Side-chain swaps in an antibody Fv directed at an archaeal tRNA-intron lyase

The site on this archaeal tRNA-intron lyase mixes hydrophobic side chains with carboxylates, lysines and hydroxyl groups, spread over helix, strand and loop. A binder must cover the nonpolar surface while replacing the hydrogen bonds that polar groups give up when water is displaced. All structures and binding effects described here come from computation rather than measurement.

Target sequence: MKIVSELIGDKVIISDGSNANSVHSKGSIGTLNKAVLELSFVEATYLVSKDKIAVRSRGKILSSDAFMRKAVSKENNFRMRFAVFNDLKSAGFVVKTALKYGFDFRVYDKGVKPGSGHAKWLIACFKESAKFSWRDYSKMMRVAHSVRKSAVIAVVDDEGDATYYESNWNKLK

Starting Fv: VH: QVQLVQSGAEVKKPGSSVKVSCKASGYTFNTLYINWVRQAPGQGLEWIGQIIVSSDKTNYNAKFQGRVTITVDKSTTTAYMELSSLRSEDTAVYFCAGAMYLGNVLLKEYWGQGTTVTVSS VL: DIQMTQSPSSLSASVGDRVTITCKASQDISDYLAWYQQKPGKAPKFLIYYADNLAWGVPDRFSGSGSGTDFTLTISSLQPEDFATYFCQQFYSTSWTFGQGTKLEIK

Here is the predicted structure of the unmutated complex.
């Protein structure tokens, strides 16, 4: 029996408190506030792909393909970011946004919950064809270091297969 | 997409050695742990050992310790498994499997197509 | 070595049936258990990791459960393409071990 959610603006909402708590209890997915669960498009797409929720928009249940098309239209590089989110979430990590750090995701070690521990990694996602300056790279490393997290560069090919590189600056003395 | 492509079938005599190769496509090779697993005809899967590509550290199944050597060539993105002192019971399909981790957590695996090794007199 | 014992060793079933395959570890392996599907002449295909997480692209009729020592793979409604051999595997230790396999055959 699938939980029905609502597409509202750029978020997917579960308003039923029992359902919101049930979905959030596995891996701390989404943002729970007063028994209302807000899901980002990557989070909602993940749950749709696992047949845990259905997304309703304008009174109609969207097919998984229709919801995917909606997410792609609303977010730049959505398929790339989803490929990474899916890898990490399927492996049992707690995954949260890291936009305030200029990264795509912050990731907690397996078994660590938000509020009782800290995220260990900051993930930046790139298509394999992407280019960036050494200045941009250095900034990412400095931000990760300043908040005591490891930077991870996730490189995603055209088929959605991601490779993960832990990347830190190194003192050679 | 990452693919692991293995060398072709081998027919060997008892007492000889075999060296099976496993070439990774793309740039992921240095991020992998390369595991070797075999499957005798009609039997289950048996882990032989692994190499951590980034550090060249190996771990072997005690059953094969002393007969197996697992190596990598990073310039050709190829892993090798050499098994010596072959016996008829070493007849099997040998698979390489690449494992990718974040921290100590397995994220995904890639399997080669298998290499049939037949040991007969 | 951590021993993995599967049950049953073989199973006959019809399209549309619900089937259950069990796997028991000789010690606590937490949730560090994977399930694989293997068809003749092919490499194993990753189905489930960490006991209950479906790999990408695996149909939702497959599910896994368990933690510690007792684990279960369930196929809720068999399809013709599901007739294969299934293996569990622990990756709790560096030294991987596999269950002996369960051959699922069409009745």
């Amino acid at each position: 029996m699938k939980i029905v959610s609502e597409l509202i603006g750029d978020k997917v909402i579960i308003s039923d408190g029992s359902n919101a708590n049930s979905v959030h209890s596995k891996g701390s997915i989404g943002t729970l506030n007063k028994a209302v669960l807000e899901l980002s498009f990557v989070e909602a797409t993940y749950l749709v792909s696992k047949d845990k929720i259905a997304v309703r928009s304008r009174g109609k249940i969207l097919s998984s393909d229709a919801f995917m098309r909606k997410a792609v239209s609303k977010e730049n590089n959505f398929r790339m970011r989803f490929a990474v989110f899916n890898d990490l979430k399927s492996a049992g990590f707690v995954v949260k946004t890291a936009l305030k750090y200029g990264f795509d995701f912050r990731v907690y070690d397996k078994g660590v919950k938000p509020g009782s521990g800290h995220a260990k990694w900051l993930i930046a996602c790139f298509k394999e064809s992407a280019k960036f300056s050494w200045r941009d790279y250095s900034k990412m490393m400095r931000v990760a270091h300043s908040v005591r997290k490891s930077a991870v560069i996730a490189v995603v090919d055209d088929e959605g297969d991601a490779t993960y590189y832990e990347s830190n600056w190194n003192k050679l003395k | 997409q990452v693919q692991l492509v293995q060398s072709g079938a081998e027919v060997k005599k008892p007492g000889s050695s075999v060296k099976v190769s496993c070439k990774a496509s793309g740039y992921t090779f240095n991020t992998l742990y390369i595991n070797w697993v075999r499957q005798a005809p009609g039997q289950g899967l048996e882990w032989i050992g692994q190499i951590i590509v980034s550090s060249d550290k190996t771990n072997y199944n005690a059953k094969f310790q002393g007969r197996v050597t697992i190596t990598v060539d990073k310039s050709t993105t190829t892993a090798y498994m050499e098994l010596s002192s072959l016996r008829s019971e070493d007849t099997a399909v040998y698979f390489c499997a690449g494992a990718m981790y974040l921290g100590n957590v397995l994220l995904k695996e890639y399997w080669g197509q298998g290499t049939t090794v037949t040991v007969s007199s | 070595d951590i021993q993995m014992t599967q049950s049953p060793s073989s199973l006959s079933a019809s399209v549309g049936d619900r089937v259950t395959i069990t796997c028991k570890a000789s010690q606590d392996i937490s949730d560090y258990l994977a399930w694989y599907q293997q068809k003749p002449g092919k490499a194993p295909k990753f189905l489930i990791y960490y006991a209950d997480n479906l790999a990408w692209g695996v149909p939702d009729r497959f599910s896994g459960s368990g933690s510690g020592t007792d684990f279960t793979l369930t196929i809720s409604s068999l399809q013709p393409e599901d007739f294969a051999t299934y293996f569990c595997q622990q990756f709790y230790s560096t030294s991987w071990t596999f269950g002996q396999g369960t051959k699922l055959e069409i009745k």

Numbering is sequential along each chain and follows no antibody scheme. Binder residues carry the prefix VH or VL, and unprefixed residues belong to the target. Each mutant is built on and compared with the reference, the best design so far, which is initially the starting Fv.

In the mutant carrying VH Gly103Ser and VL Tyr50Ala, predicted engagement of the target wanes sharply. In the reference, VH Gly103 in CDR-H3 grazes Trp121, and VL Tyr50 in CDR-L2 rests against Ala91 and Lys110. The mutant cannot be placed reliably on the target, so its contacts are unknown. Removing the aromatic ring or restricting the glycine backbone could each be responsible.

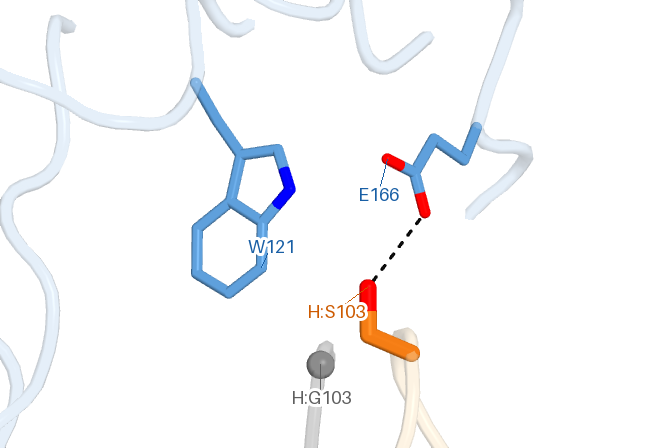
VH Gly103Ser near target Trp121 and Glu166, with the old side chain in gray, the new one in orange and target residues in blue. In every panel, a dashed line is a polar contact in that particular model; only those that persist from model to model count as bonds in the text.

Consider next VL Trp56Asn, which is predicted to help binding. The CDR-L2 tryptophan lies against Phe82 and Asn86, whereas the asparagine hydrogen-bonds to Asn86 and Ser90. A small amide appears to suit these polar helix residues better than a bulky indole does. This mutant becomes the reference.

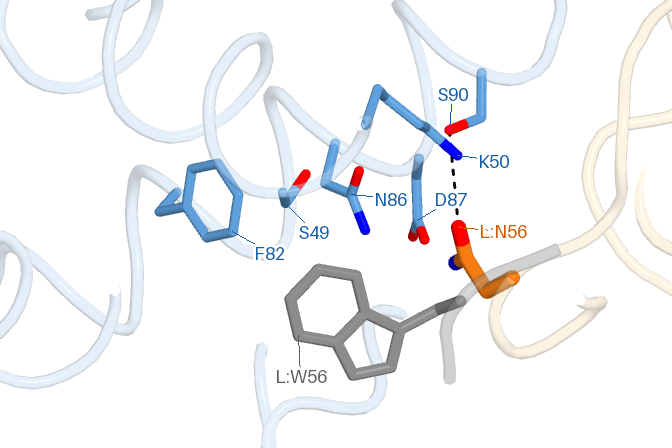
VL Trp56Asn with target Phe82, Asn86, Asp87 and Ser90.

A CDR-H3 swap, VH Val105Thr, leaves computed binding about as it is. Valine touches both Phe93 and Lys110, and threonine keeps only Phe93. Their similar branched shapes may explain why a hydroxyl can stand in for a methyl here. The reference keeps valine.

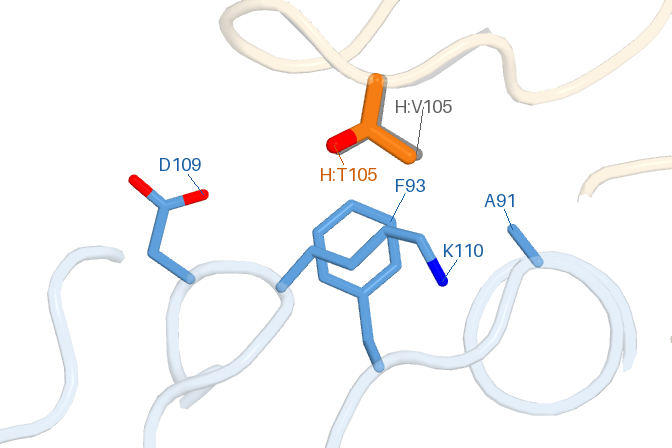
VH Val105Thr beside target Phe93, Asp109 and Lys110.

With VH Thr31Ser and VL Leu54Ile, the modelled interaction is severely undermined. VH Thr31 in CDR-H1 sits against the strand residues Thr163 and Tyr165, while serine only brushes Thr163 and Tyr164. VL residue 54 in CDR-L2 has marginal contact with Lys50 and Ser90 in either form. Loss of the threonine methyl is a plausible cause, although the pairing prevents a firm assignment. Neither swap is kept.

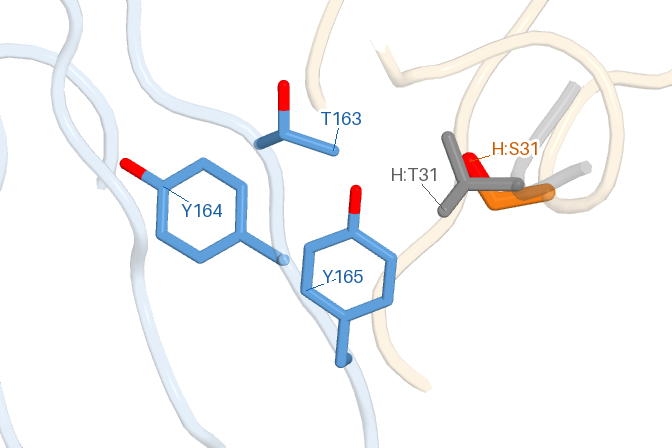
VH Thr31Ser with target Thr163, Tyr164 and Tyr165.

Binding is evaluated for VH Lys108Leu, VL Tyr49Thr and VL Tyr50Gln, which together are predicted to hurt it greatly. VH Lys108 in CDR-H3 forms salt bridges with Asp87 and Asp161 and a hydrogen bond to the Ala162 backbone. The framework residue VL Tyr49 covers Ser90 and Ala91, and VL Tyr50 leans on Lys110. No dependable bound structure emerges for the mutant. Leucine cannot pair with carboxylates, but two aromatic rings disappear as well, so the damage may be shared. The reference stands.

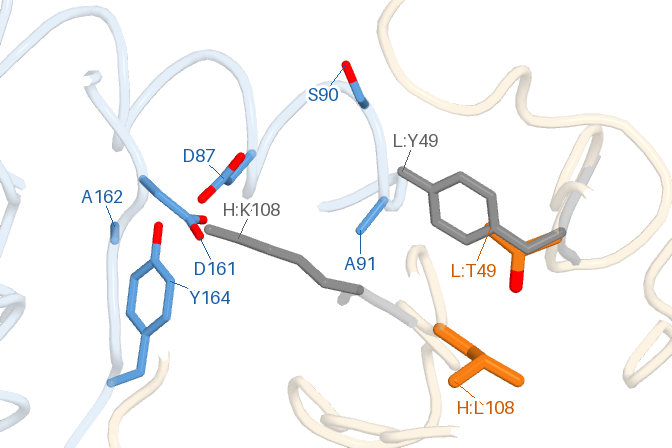
VH Lys108Leu and VL Tyr49Thr, overlaid on the reference pose, with target Asp87, Ser90, Ala91 and Asp161.

Computed engagement by the CDR-H1 mutant VH Thr28Ile, VH Asn30Thr and VH Thr31Ile falls steeply. VH Ile28 still touches Thr163 but lacks the threonine's hydrogen bond to it, and VH Ile31 keeps Tyr165 while losing Thr163. VH residue 30 has no lasting contact before or after. The unchanged VH Tyr27 also loses its packing against Val155 and Thr163 and its backbone hydrogen bond to Tyr165, suggesting that the added bulk unseats the loop from the strands. All three swaps are dropped.

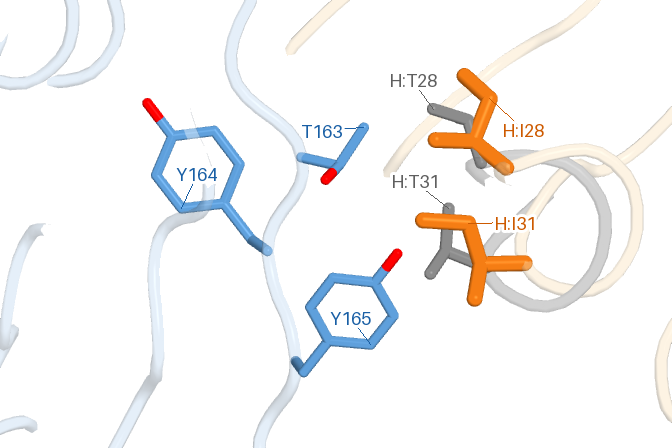
VH Thr31Ile and VH Thr28Ile with target Thr163, Tyr164 and Tyr165.

Turning to VH Thr28Ala with VH Leu107Ile, the pair helps predicted binding. Alanine stays against Thr163 without the hydrogen bond, so that bond appears dispensable. In CDR-H3, leucine reaches Leu88, Phe93 and Tyr164, whereas isoleucine retains only Tyr164. These contacts do not explain the gain, and neither swap can be credited alone. Both enter the reference.

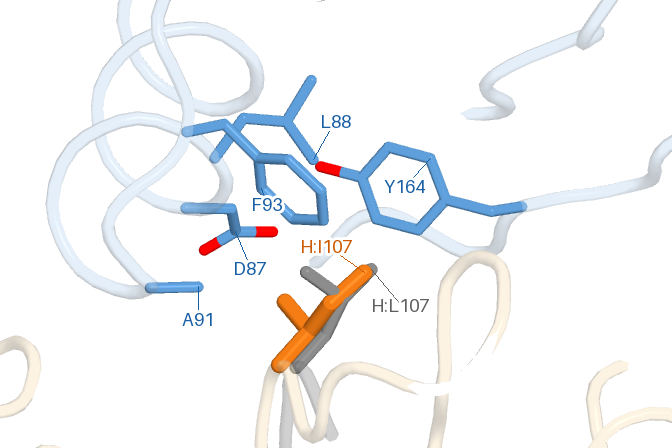
VH Leu107Ile among target Leu88, Phe93 and Tyr164.

Swaps in CDR-L1 and CDR-L2, VL Asp31Tyr and VL Asn53His, weaken modelled binding. The first exchanges a salt bridge with Lys110 for simple packing. The second remains against Ser90 but gives up a hydrogen bond to its backbone. Ring contact seems a poor substitute for one or both polar interactions, and the reference is unchanged.

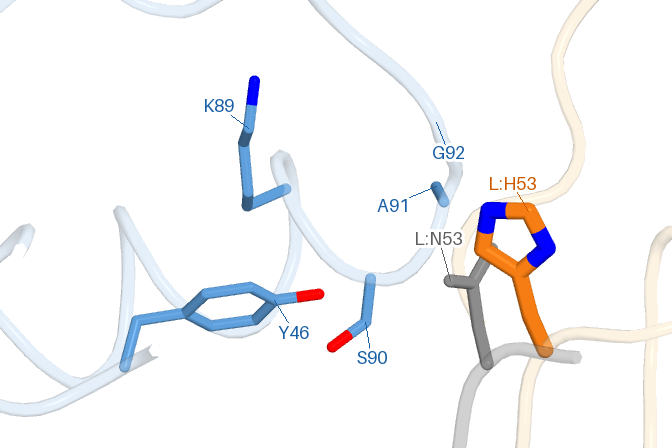
VL Asn53His near target Lys89, Ser90 and Ala91.

Owing to VH Tyr110Trp, VL Tyr32Leu and VL Asp52Phe, the predicted interaction is heavily undermined. VH Tyr110 in CDR-H3 both lies against Asp161 and hydrogen-bonds to it, while tryptophan preserves only a hydrogen bond. Neither VL position, in CDR-L1 and CDR-L2 respectively, touches the target consistently in either design. Backbone hydrogen bonds between VH Gln1 and Glu159 and between VH Lys108 and Ala162 also vanish. The larger indole may disturb the fit around this acidic stretch, though indirect effects of the VL swaps remain possible. None is retained.

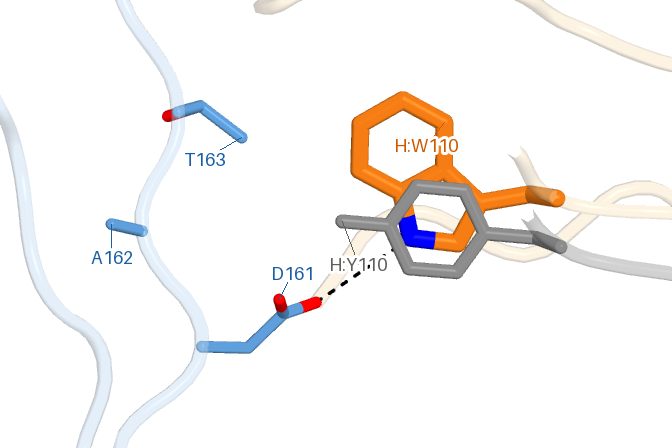
VH Tyr110Trp with target Asp161, Ala162 and Thr163.

Binding is next computed for VH Tyr27His, VH Ile107Val and VL Tyr49Phe, which jointly help it. In CDR-H1, VH Tyr27 contacts Glu128, Val155 and Thr163 and makes a backbone hydrogen bond to Tyr165. Histidine keeps the strand contacts, adds packing against Tyr165, and forms new hydrogen bonds to Glu128 and Tyr165, plausibly because its compact ring can both donate and accept. VH residue 107 shifts from Tyr164 to Asp87, and VL Phe49 covers Ser90 and Ala91 as tyrosine does. Elsewhere, VH Leu102 gains contact with Val152, and VL Asn56 loses a hydrogen bond that it makes to Asp87 in the reference. The histidine offers the most visible explanation but is not tested alone. All three swaps are carried forward.

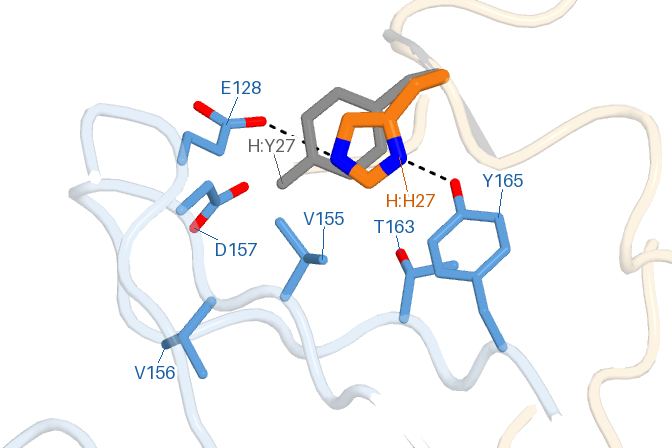
VH Tyr27His with target Glu128, Val155, Thr163 and Tyr165.

Engagement by the VH Lys108Thr mutant is predicted to wane drastically. Lysine links Asp87 on the helix with Asp161 and the Ala162 backbone on the strand, and with threonine no trustworthy arrangement of the complex is found. This single swap isolates the lysine's importance, probably because a short, neutral side chain can neither span the two carboxylates nor offset their charge. Lysine stays.

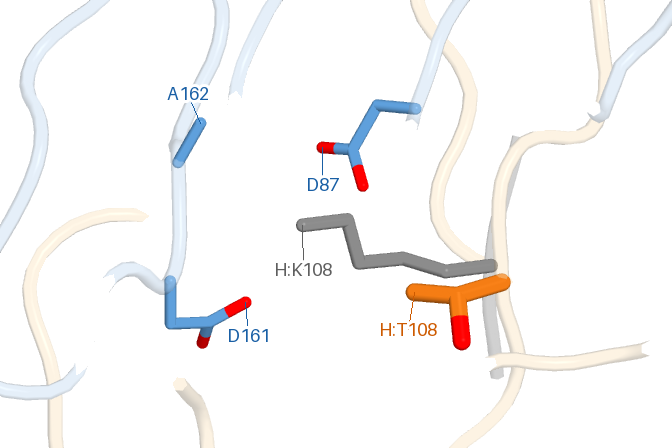
VH Lys108Thr, overlaid on the reference pose, with target Asp87, Asp161 and Ala162.

Consider now VH Thr31Ser, VH Leu102Asn and VL Phe49Tyr, which greatly hurt expected binding. In the reference, VH Leu102 of CDR-H3 nestles among Leu88, Phe93, Trp121 and Val152, VH Thr31 meets Thr163 and Tyr165, and VL Phe49 covers Ser90 and Ala91. The mutant's position on the target is uncertain. An amide is likely a poor match for the hydrophobic cluster, and the serine may add to the loss, whereas VL Tyr49 is accommodated in earlier references. The mutant is set aside.

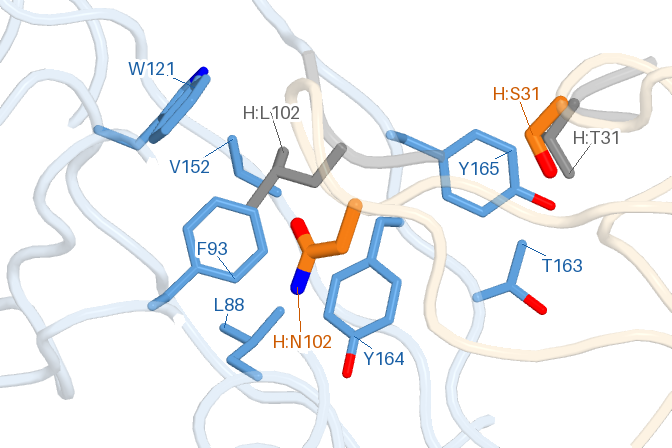
VH Leu102Asn and VH Thr31Ser, overlaid on the reference pose, with target Leu88, Phe93, Trp121, Val152, Thr163 and Tyr165.

Three aromatic swaps, VH Leu106Tyr, VH Tyr110Phe and VL Tyr50Phe, weaken computed binding severely. Beforehand, VH Leu106 in CDR-H3 skims Ala91, VH Tyr110 touches and hydrogen-bonds to Asp161, and VL Tyr50 lies along Lys110. The new complex is too poorly defined to assign contacts. Phenylalanine lacks the hydroxyl needed to bond with Asp161, but crowding at VH position 106 or loss of the VL hydroxyl could also matter. The reference is retained.

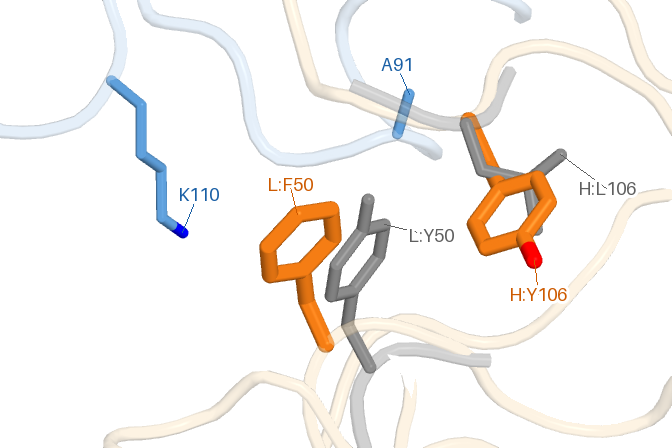
VL Tyr50Phe and VH Leu106Tyr with target Ala91 and Lys110.

As a result of VL Tyr50Val alone, the modelled interaction is strongly undermined. Valine touches Ala91 instead of Lys110. In addition, VH Leu102 loses Val152 and VH Lys108 loses its bond to the Ala162 backbone. The tyrosine may therefore both offer a broad face to the target's lysine and help to seat CDR-H3, consistent with the poor predictions for the mutants containing alanine, glutamine or phenylalanine here. The swap is not adopted.

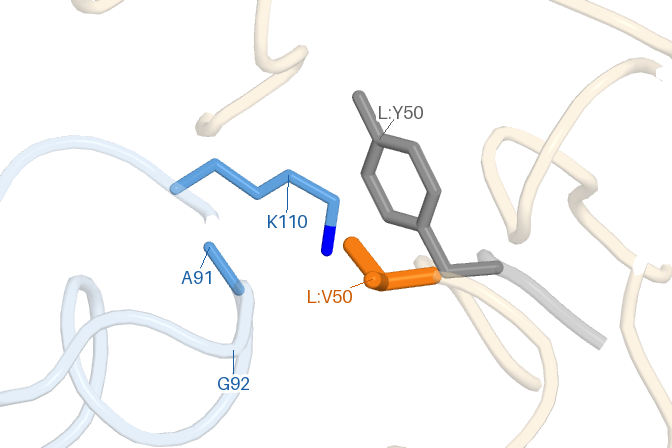
VL Tyr50Val near target Ala91, Gly92 and Lys110.

The best design overall differs from the start by VH Tyr27His, VH Thr28Ala, VH Leu107Val, VL Tyr49Phe and VL Trp56Asn. It is predicted to bind far better than the starting Fv, and its interface is modelled with confidence.

Final Fv: VH: QVQLVQSGAEVKKPGSSVKVSCKASGHAFNTLYINWVRQAPGQGLEWIGQIIVSSDKTNYNAKFQGRVTITVDKSTTTAYMELSSLRSEDTAVYFCAGAMYLGNVLVKEYWGQGTTVTVSS VL: DIQMTQSPSSLSASVGDRVTITCKASQDISDYLAWYQQKPGKAPKFLIFYADNLANGVPDRFSGSGSGTDFTLTISSLQPEDFATYFCQQFYSTSWTFGQGTKLEIK

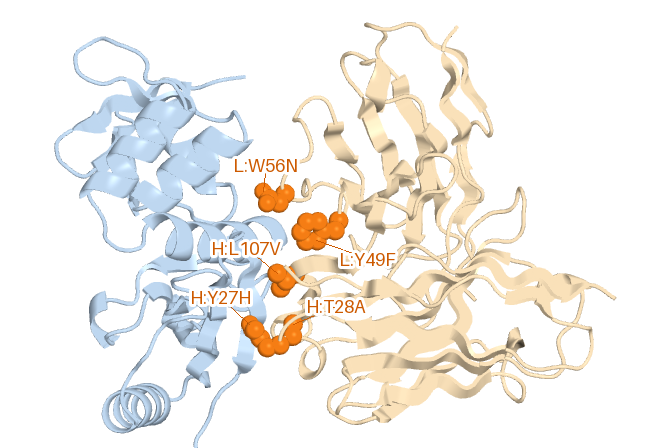
The whole final complex, with the target in pale blue, the binder in pale orange and side chains that differ from the start as orange spheres.

For this target, the predictions most clearly favor lysine at VH 108, between Asp87 and Asp161, and tyrosine at VL 50, against Lys110. A single swap also supports a small hydrogen-bonding amide over tryptophan at VL 56, facing Asn86. Evidence from combined swaps is less direct, but favors hydrophobic leucine at VH 102, histidine at VH 27, threonine at VH 31, tyrosine at VH 110, aspartate at VL 31 and asparagine at VL 53. There is more latitude at VH 28 (threonine or alanine), VH 105 (valine or threonine), VH 107 (a branched aliphatic residue) and VL 49 (tyrosine or phenylalanine). The predictions argue against neutralizing VH 108 or shrinking VL 50 and, more tentatively, against adding bulk to CDR-H1, placing a polar group in the cluster around Phe93 and Trp121, or trading the light chain's polar contacts for ring packing.